# Designing a minibinder for a DUF4252 domain-containing protein

The target is a DUF4252 domain-containing protein from Bacteroidales.

Target sequence: MKQIVLLLCLCIAGIANAGNKSKKTDINAITFYGVNFSLAKVYAADETANKFKMAFTGINELFQKEPNKYDVAKAFKIKNTTTSLSETIAQIAQIDDAKLFIESDNYVLTHEEIASFIRKFNTGSDRGYGAILIAGLLNKSKNRATYTVVIFNIDTKEIVSQQQITSKARGFGLRNFWAGSVHATLKQIKNL

Starting binder sequence: DDDDNNEDDIGPSDRATIRQMAEIYLSLSPEEREAYAAALRIYAKENGMLAHFRAFQRKAKELQ

None of these binders has been made or tested, so every structure and binding outcome is a computed prediction.

## Step 1. T17I/Y43K

The binder's T17, in helix 1, packs against target F172 and hydrogen-bonds to target N176. Its Y43, in helix 2, also rests on F172. Is T17I/Y43K predicted to outperform the parent sequence, meaning the best design so far?

No, it underperforms badly, and no reliable pose emerges. Losing a hydroxyl and replacing an aromatic ring with a charge could each be responsible.

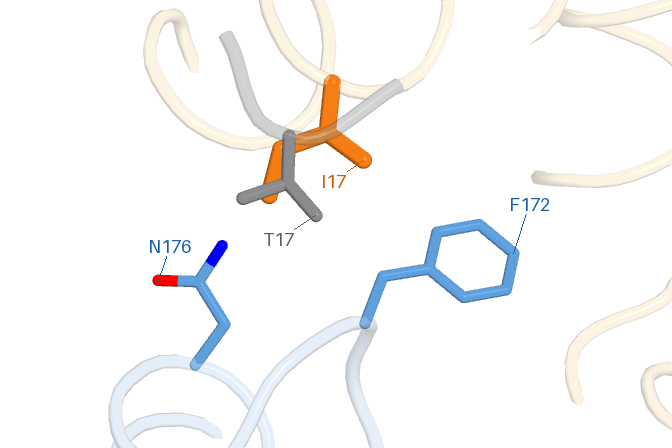
T17I beside target F172 and N176, with the old side chain gray, the new one orange and target residues blue. Here and below, any dashes link polar atoms that lie close in one sampled model; the text follows the consensus of the predictions, so the two can differ.

## Step 2. D4A/L40M

Binder D4, in the opening loop, grazes target R170, while L40 in helix 2 packs against target F172. Does D4A/L40M retain, exceed or fall short of the parent's predicted binding?

It falls short. A4 lies against R170 and hydrogen-bonds to it through the backbone, and M40 still meets F172. These contacts do not explain the decline.

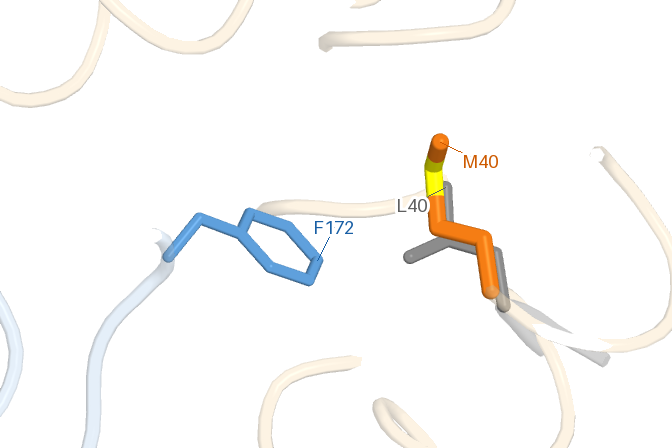
L40M with target F172.

## Step 3. D14A/F53L

Binder D14, in helix 1, forms a salt bridge with target K69, and F53 in helix 3 just reaches target F172. In what direction, if any, would D14A/F53L move predicted binding?

Sharply downward. A14 only brushes target E66 and N176, and L53 makes no lasting contact. Binder Y43 gains a hydrogen bond to the backbone of target G171. The missing salt bridge is a plausible cause, though F53L may contribute.

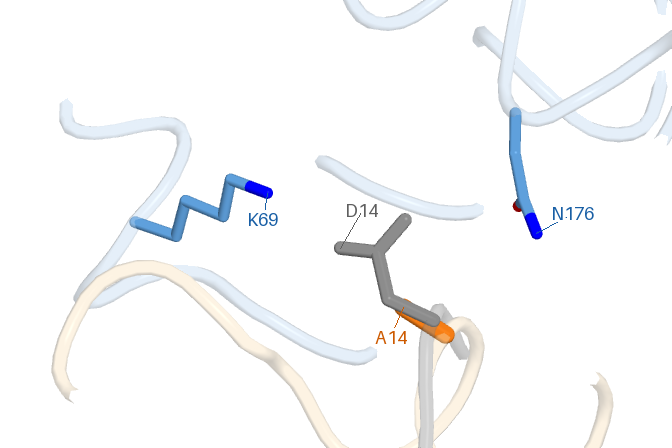
D14A with target K69 and N176.

## Step 4. T17N

Binder T17 both packs against target F172 and hydrogen-bonds to target N176. Is T17N expected to outperform the parent sequence?

No, it does far worse. N17 trades both interactions for a hydrogen bond to the F172 backbone. Binder Y43 gains a bond to the backbone of target G171, while binder N47 loses its bond to target N143. Polarity alone seems insufficient: threonine offers a methyl group for the ring as well as a hydroxyl.

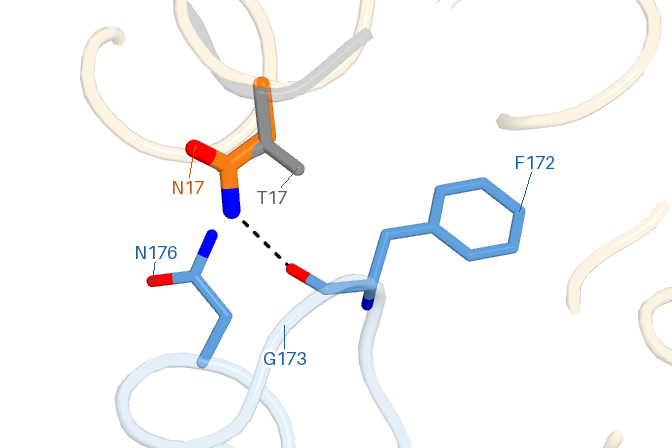
T17N with target F172, G173 and N176.

## Step 5. M21R

Binder M21, in helix 1, lies against target F172. Does M21R keep, surpass or fall below the parent's modelled binding?

It falls far below, with no dependable placement on the target. Arginine probably brings a charge where the phenyl ring is better served by a nonpolar neighbor.

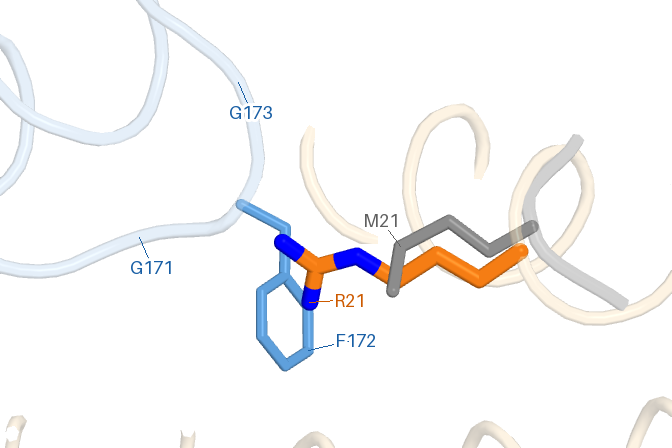
M21R overlaid on the parent's pose, with target G171, F172 and G173.

## Step 6. Y43N

The ring of binder Y43 packs against target F172. Which way, if at all, would Y43N shift predicted binding?

Steeply downward, leaving the pose uncertain. A short amide likely cannot replace the ring's broad surface, which also fits the result with lysine in step 1.

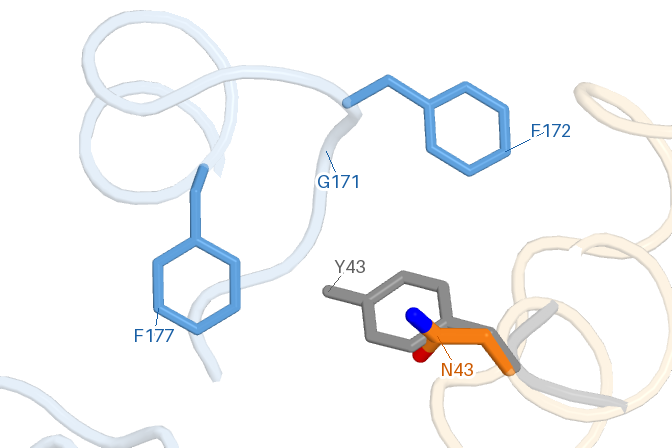
Y43N overlaid on the parent's pose, with target G171, F172 and F177.

## Step 7. S13N

Binder S13, in helix 1, hydrogen-bonds to target E66 through both its side chain and its backbone. Is S13N predicted to bind better than the parent sequence?

No, it is much worse, and the complex cannot be modelled with confidence. Asparagine can donate hydrogen bonds too, so serine's small size and hydroxyl position may be what matter.

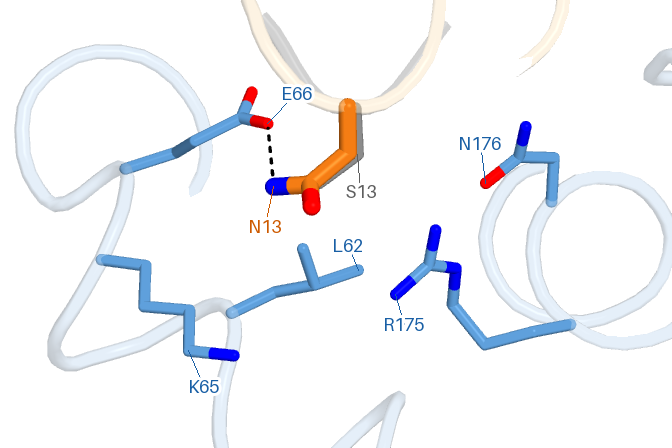
S13N with target L62, K65, E66, R175 and N176.

## Step 8. S13E/N47D

Binder S13 bonds to target E66. N47, in helix 2, hydrogen-bonds to target N143 and, through its backbone, to target K168. Does S13E/N47D match, exceed or trail the parent's computed binding?

It trails by a wide margin and has no trustworthy pose. Glutamate could repel E66, and aspartate lacks asparagine's hydrogen-bond donor, but the two effects cannot be separated.

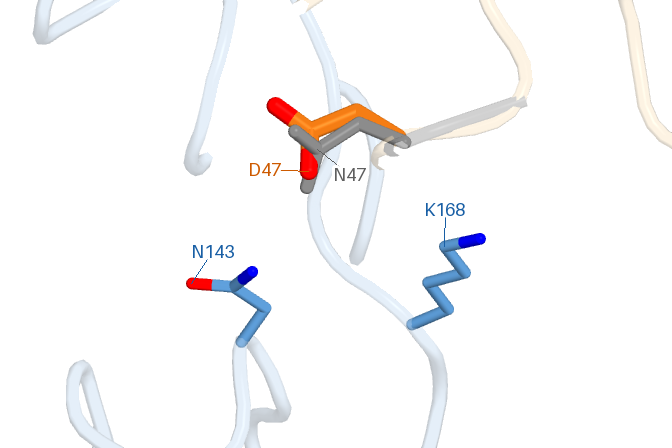
N47D overlaid on the parent's pose, with target N143 and K168.

## Step 9. D14Y

Binder D14 pairs its negative charge with target K69. In what direction, if any, would D14Y move expected binding?

Far downward, with no convincing bound arrangement. Tyrosine cannot form the salt bridge, and its bulk may crowd the site.

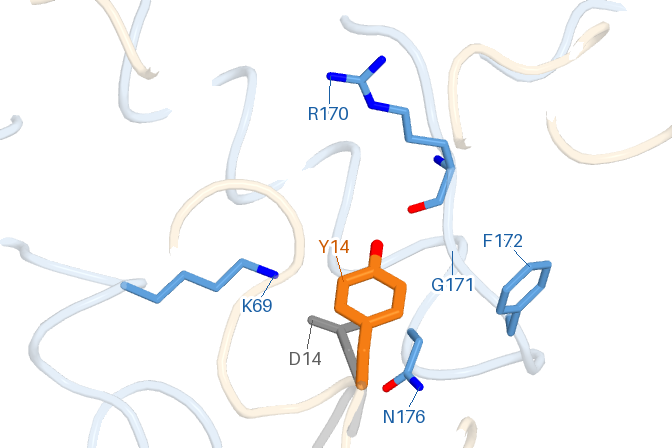
D14Y overlaid on the parent's pose, with target K69, R170, G171, F172 and N176.

## Step 10. S13Y/L40Y

Binder S13 hydrogen-bonds to target E66, and binder L40 packs against target F172. Is S13Y/L40Y predicted to outperform the parent sequence?

No, it underperforms severely, and its position on the target is unresolved. Either ring might be too large, although every replacement tried for S13 is consistent with a need for something small.

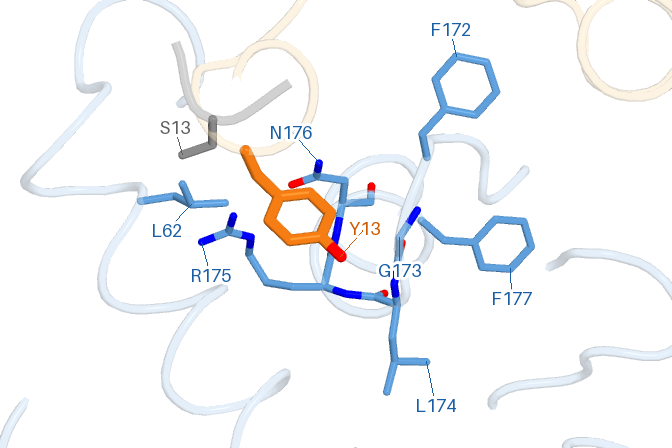
S13Y overlaid on the parent's pose, with target L62 and F172 through F177.

## Step 11. E46Q

Binder E46, in helix 2, makes only glancing contact with target K168. Does E46Q retain, exceed or fall short of the parent's predicted binding?

It roughly retains it. Q46 grazes K168 just as lightly, suggesting that this peripheral charge contributes little. The starting design remains the parent.

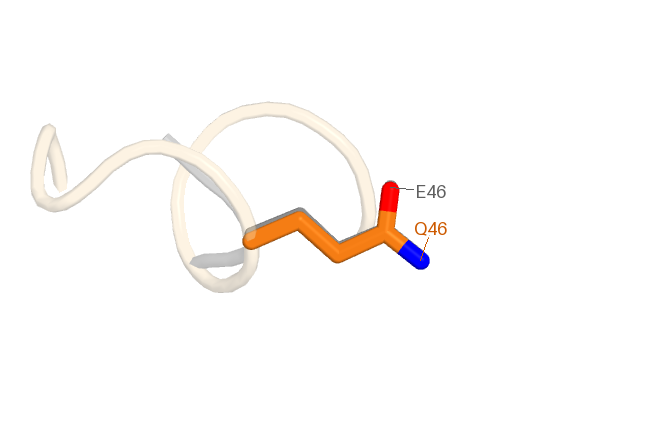
E46Q, with no target residue near enough to draw.

## Step 12. Y43W

Binder Y43 sets its aromatic ring against target F172. Which way, if at all, would Y43W move modelled binding?

Upward, and this variant becomes the parent sequence. W43 still packs against F172. Elsewhere, binder D4 gains a salt bridge with target R170, and binder H52 now leans on that arginine. The larger indole probably covers F172 more fully, consistent with the poor showing of the nonaromatic replacements.

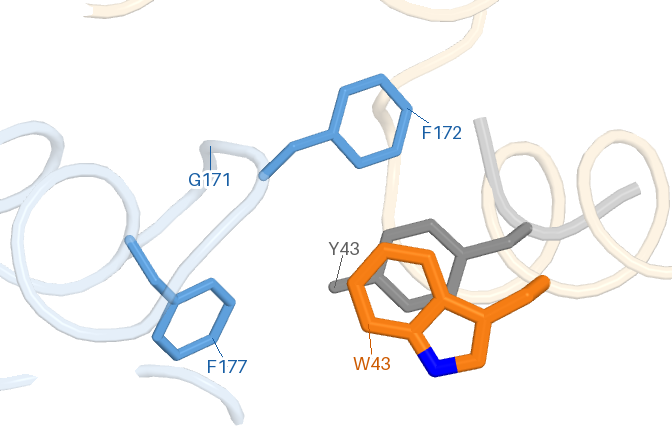
Y43W with target G171, F172 and F177.

## Step 13. N47D/M49Q

In the new parent, binder N47 hydrogen-bonds to target N143, and M49 in helix 3 lies along target R170, G171 and F172. Is N47D/M49Q expected to outperform it?

No, it fares far worse and yields no reliable pose. Glutamine may be too polar for methionine's place along this loop. However, N47D also appears in the large decline of step 8, and neither mutation is tried alone.

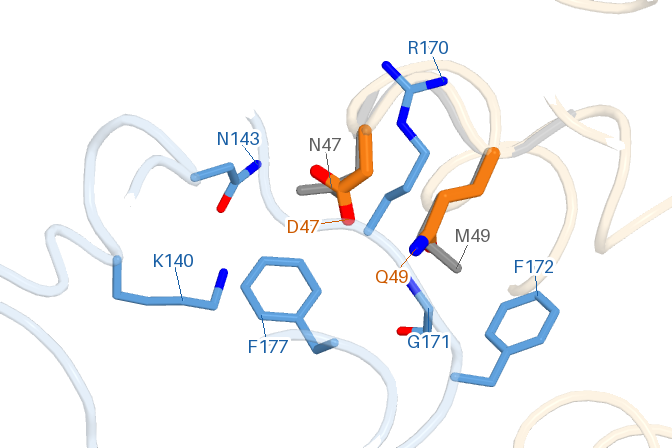
M49Q and N47D overlaid on the parent's pose, with target K140, N143, R170, G171, F172 and F177.

## Step 14. D14S

Binder D14 still forms its salt bridge with target K69. Does D14S preserve, improve on or fall below the parent's predicted binding?

It falls well below, with no confidently placed complex. Serine is small and polar but uncharged, so avoiding bulk is apparently not enough.

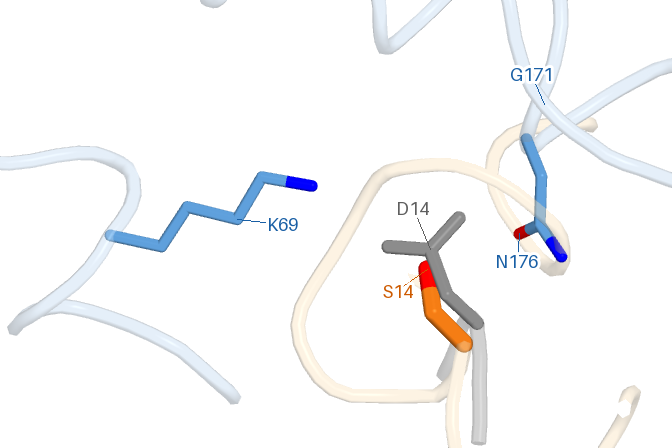
D14S overlaid on the parent's pose, with target K69, G171 and N176.

## Step 15. D14E

Binder D14 reaches target K69 with a carboxylate on a short side chain. In what direction, if any, would D14E move computed binding?

Strongly downward. E14 keeps the salt bridge and packs against target N176, but other interactions disappear: binder D9's salt bridge and H52's packing with target R170, and binder S13's backbone bond to N176. The extra methylene may nudge the binder out of position. Together, the variants here suggest that both charge and length matter.

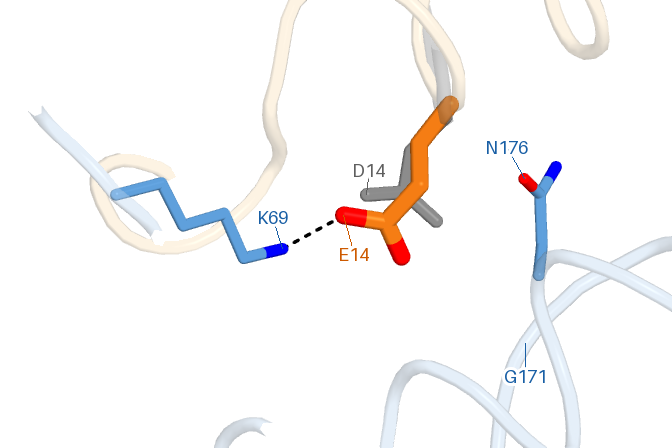
D14E with target K69, G171 and N176.

## Step 16. N5G/H52W

Binder N5, in the opening loop, rests on target R170, while H52 in helix 3 packs against target R170 and F172. Is N5G/H52W predicted to outperform the parent sequence?

Yes, it does, and it becomes the parent, carrying Y43W with it. W52 spans target R170, G171 and F172, whereas G5 hardly reaches R170. Binder D4 and D9 lose their salt bridges with R170, and D9 gains contact with target H183. Broader packing by tryptophan may outweigh those losses, but glycine's flexibility could also help, so neither mutation can take sole credit.

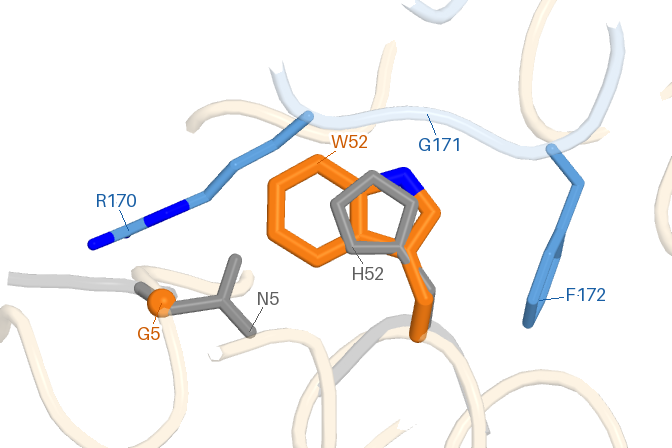
H52W and N5G with target R170, G171 and F172.

## Step 17. G11D/T17I

Binder G11, in the loop before helix 1, lightly touches target E66 and K69. T17 packs against target F172 and bonds to target N176. Does G11D/T17I retain, exceed or fall short of the parent's predicted binding?

It falls far short. D11 packs against target K69 and N176, forms a salt bridge with K69 and hydrogen-bonds to target Y70. I17 keeps the F172 contact but cannot bond to N176.

Binder S13 gives up its bonds to E66 and its backbone bond to N176, using its side chain to bond to target R175 and N176 instead. Binder D14 gains a bond to the F172 backbone. Either mutation may have shifted helix 1, and the new contacts apparently do not repay the lost ones.

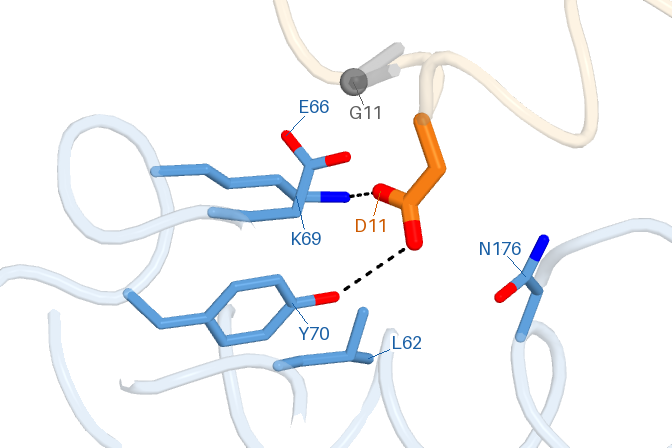
G11D with target L62, E66, K69, Y70 and N176.

## What this target wants from a binder

The best design overall comes from step 16 and carries N5G/Y43W/H52W. It is predicted to bind far better than the starting design, with a confidently modelled interface.

Final binder sequence: DDDDGNEDDIGPSDRATIRQMAEIYLSLSPEEREAYAAALRIWAKENGMLAWFRAFQRKAKELQ

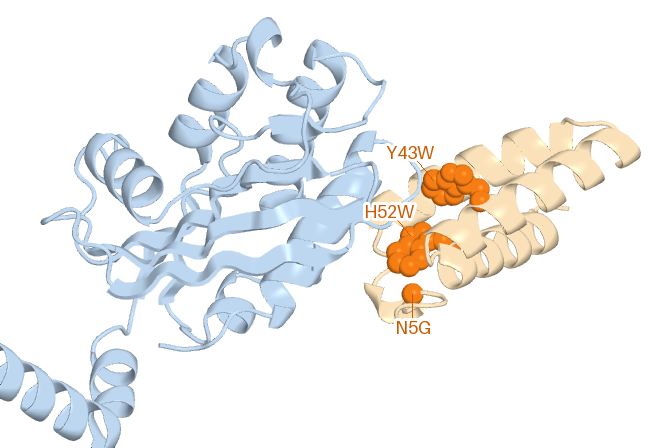
The final complex, with the target pale blue, the binder pale orange and side chains that differ from the start as orange spheres.

The predictions favor a nonpolar enclosure around target F172, built from binder T17, I18, M21, L40, W43, M49 and W52. Tryptophan is preferred at position 43 and, at least alongside G5, at position 52. Charged or polar replacements in this enclosure, such as M21R and Y43N, are best avoided.

Beside it, the predictions favor short, precisely placed polar side chains on the binder: S13 for target E66, D14 for target K69, and T17 for target N176. Larger residues at position 13 are disfavored, as is every replacement tried at 14 or 17, even glutamate for aspartate.

Binder N47's bond to target N143 looks worth keeping, though that evidence comes only from paired mutations. Binder D9 bridges to target K187, and the backbones of binder D2 and G48 bond to target R170, but those positions are never varied. The charge of binder E46 seems dispensable. Overall, the predictions reward fuller packing around F172 that leaves the polar contacts of helix 1 in place.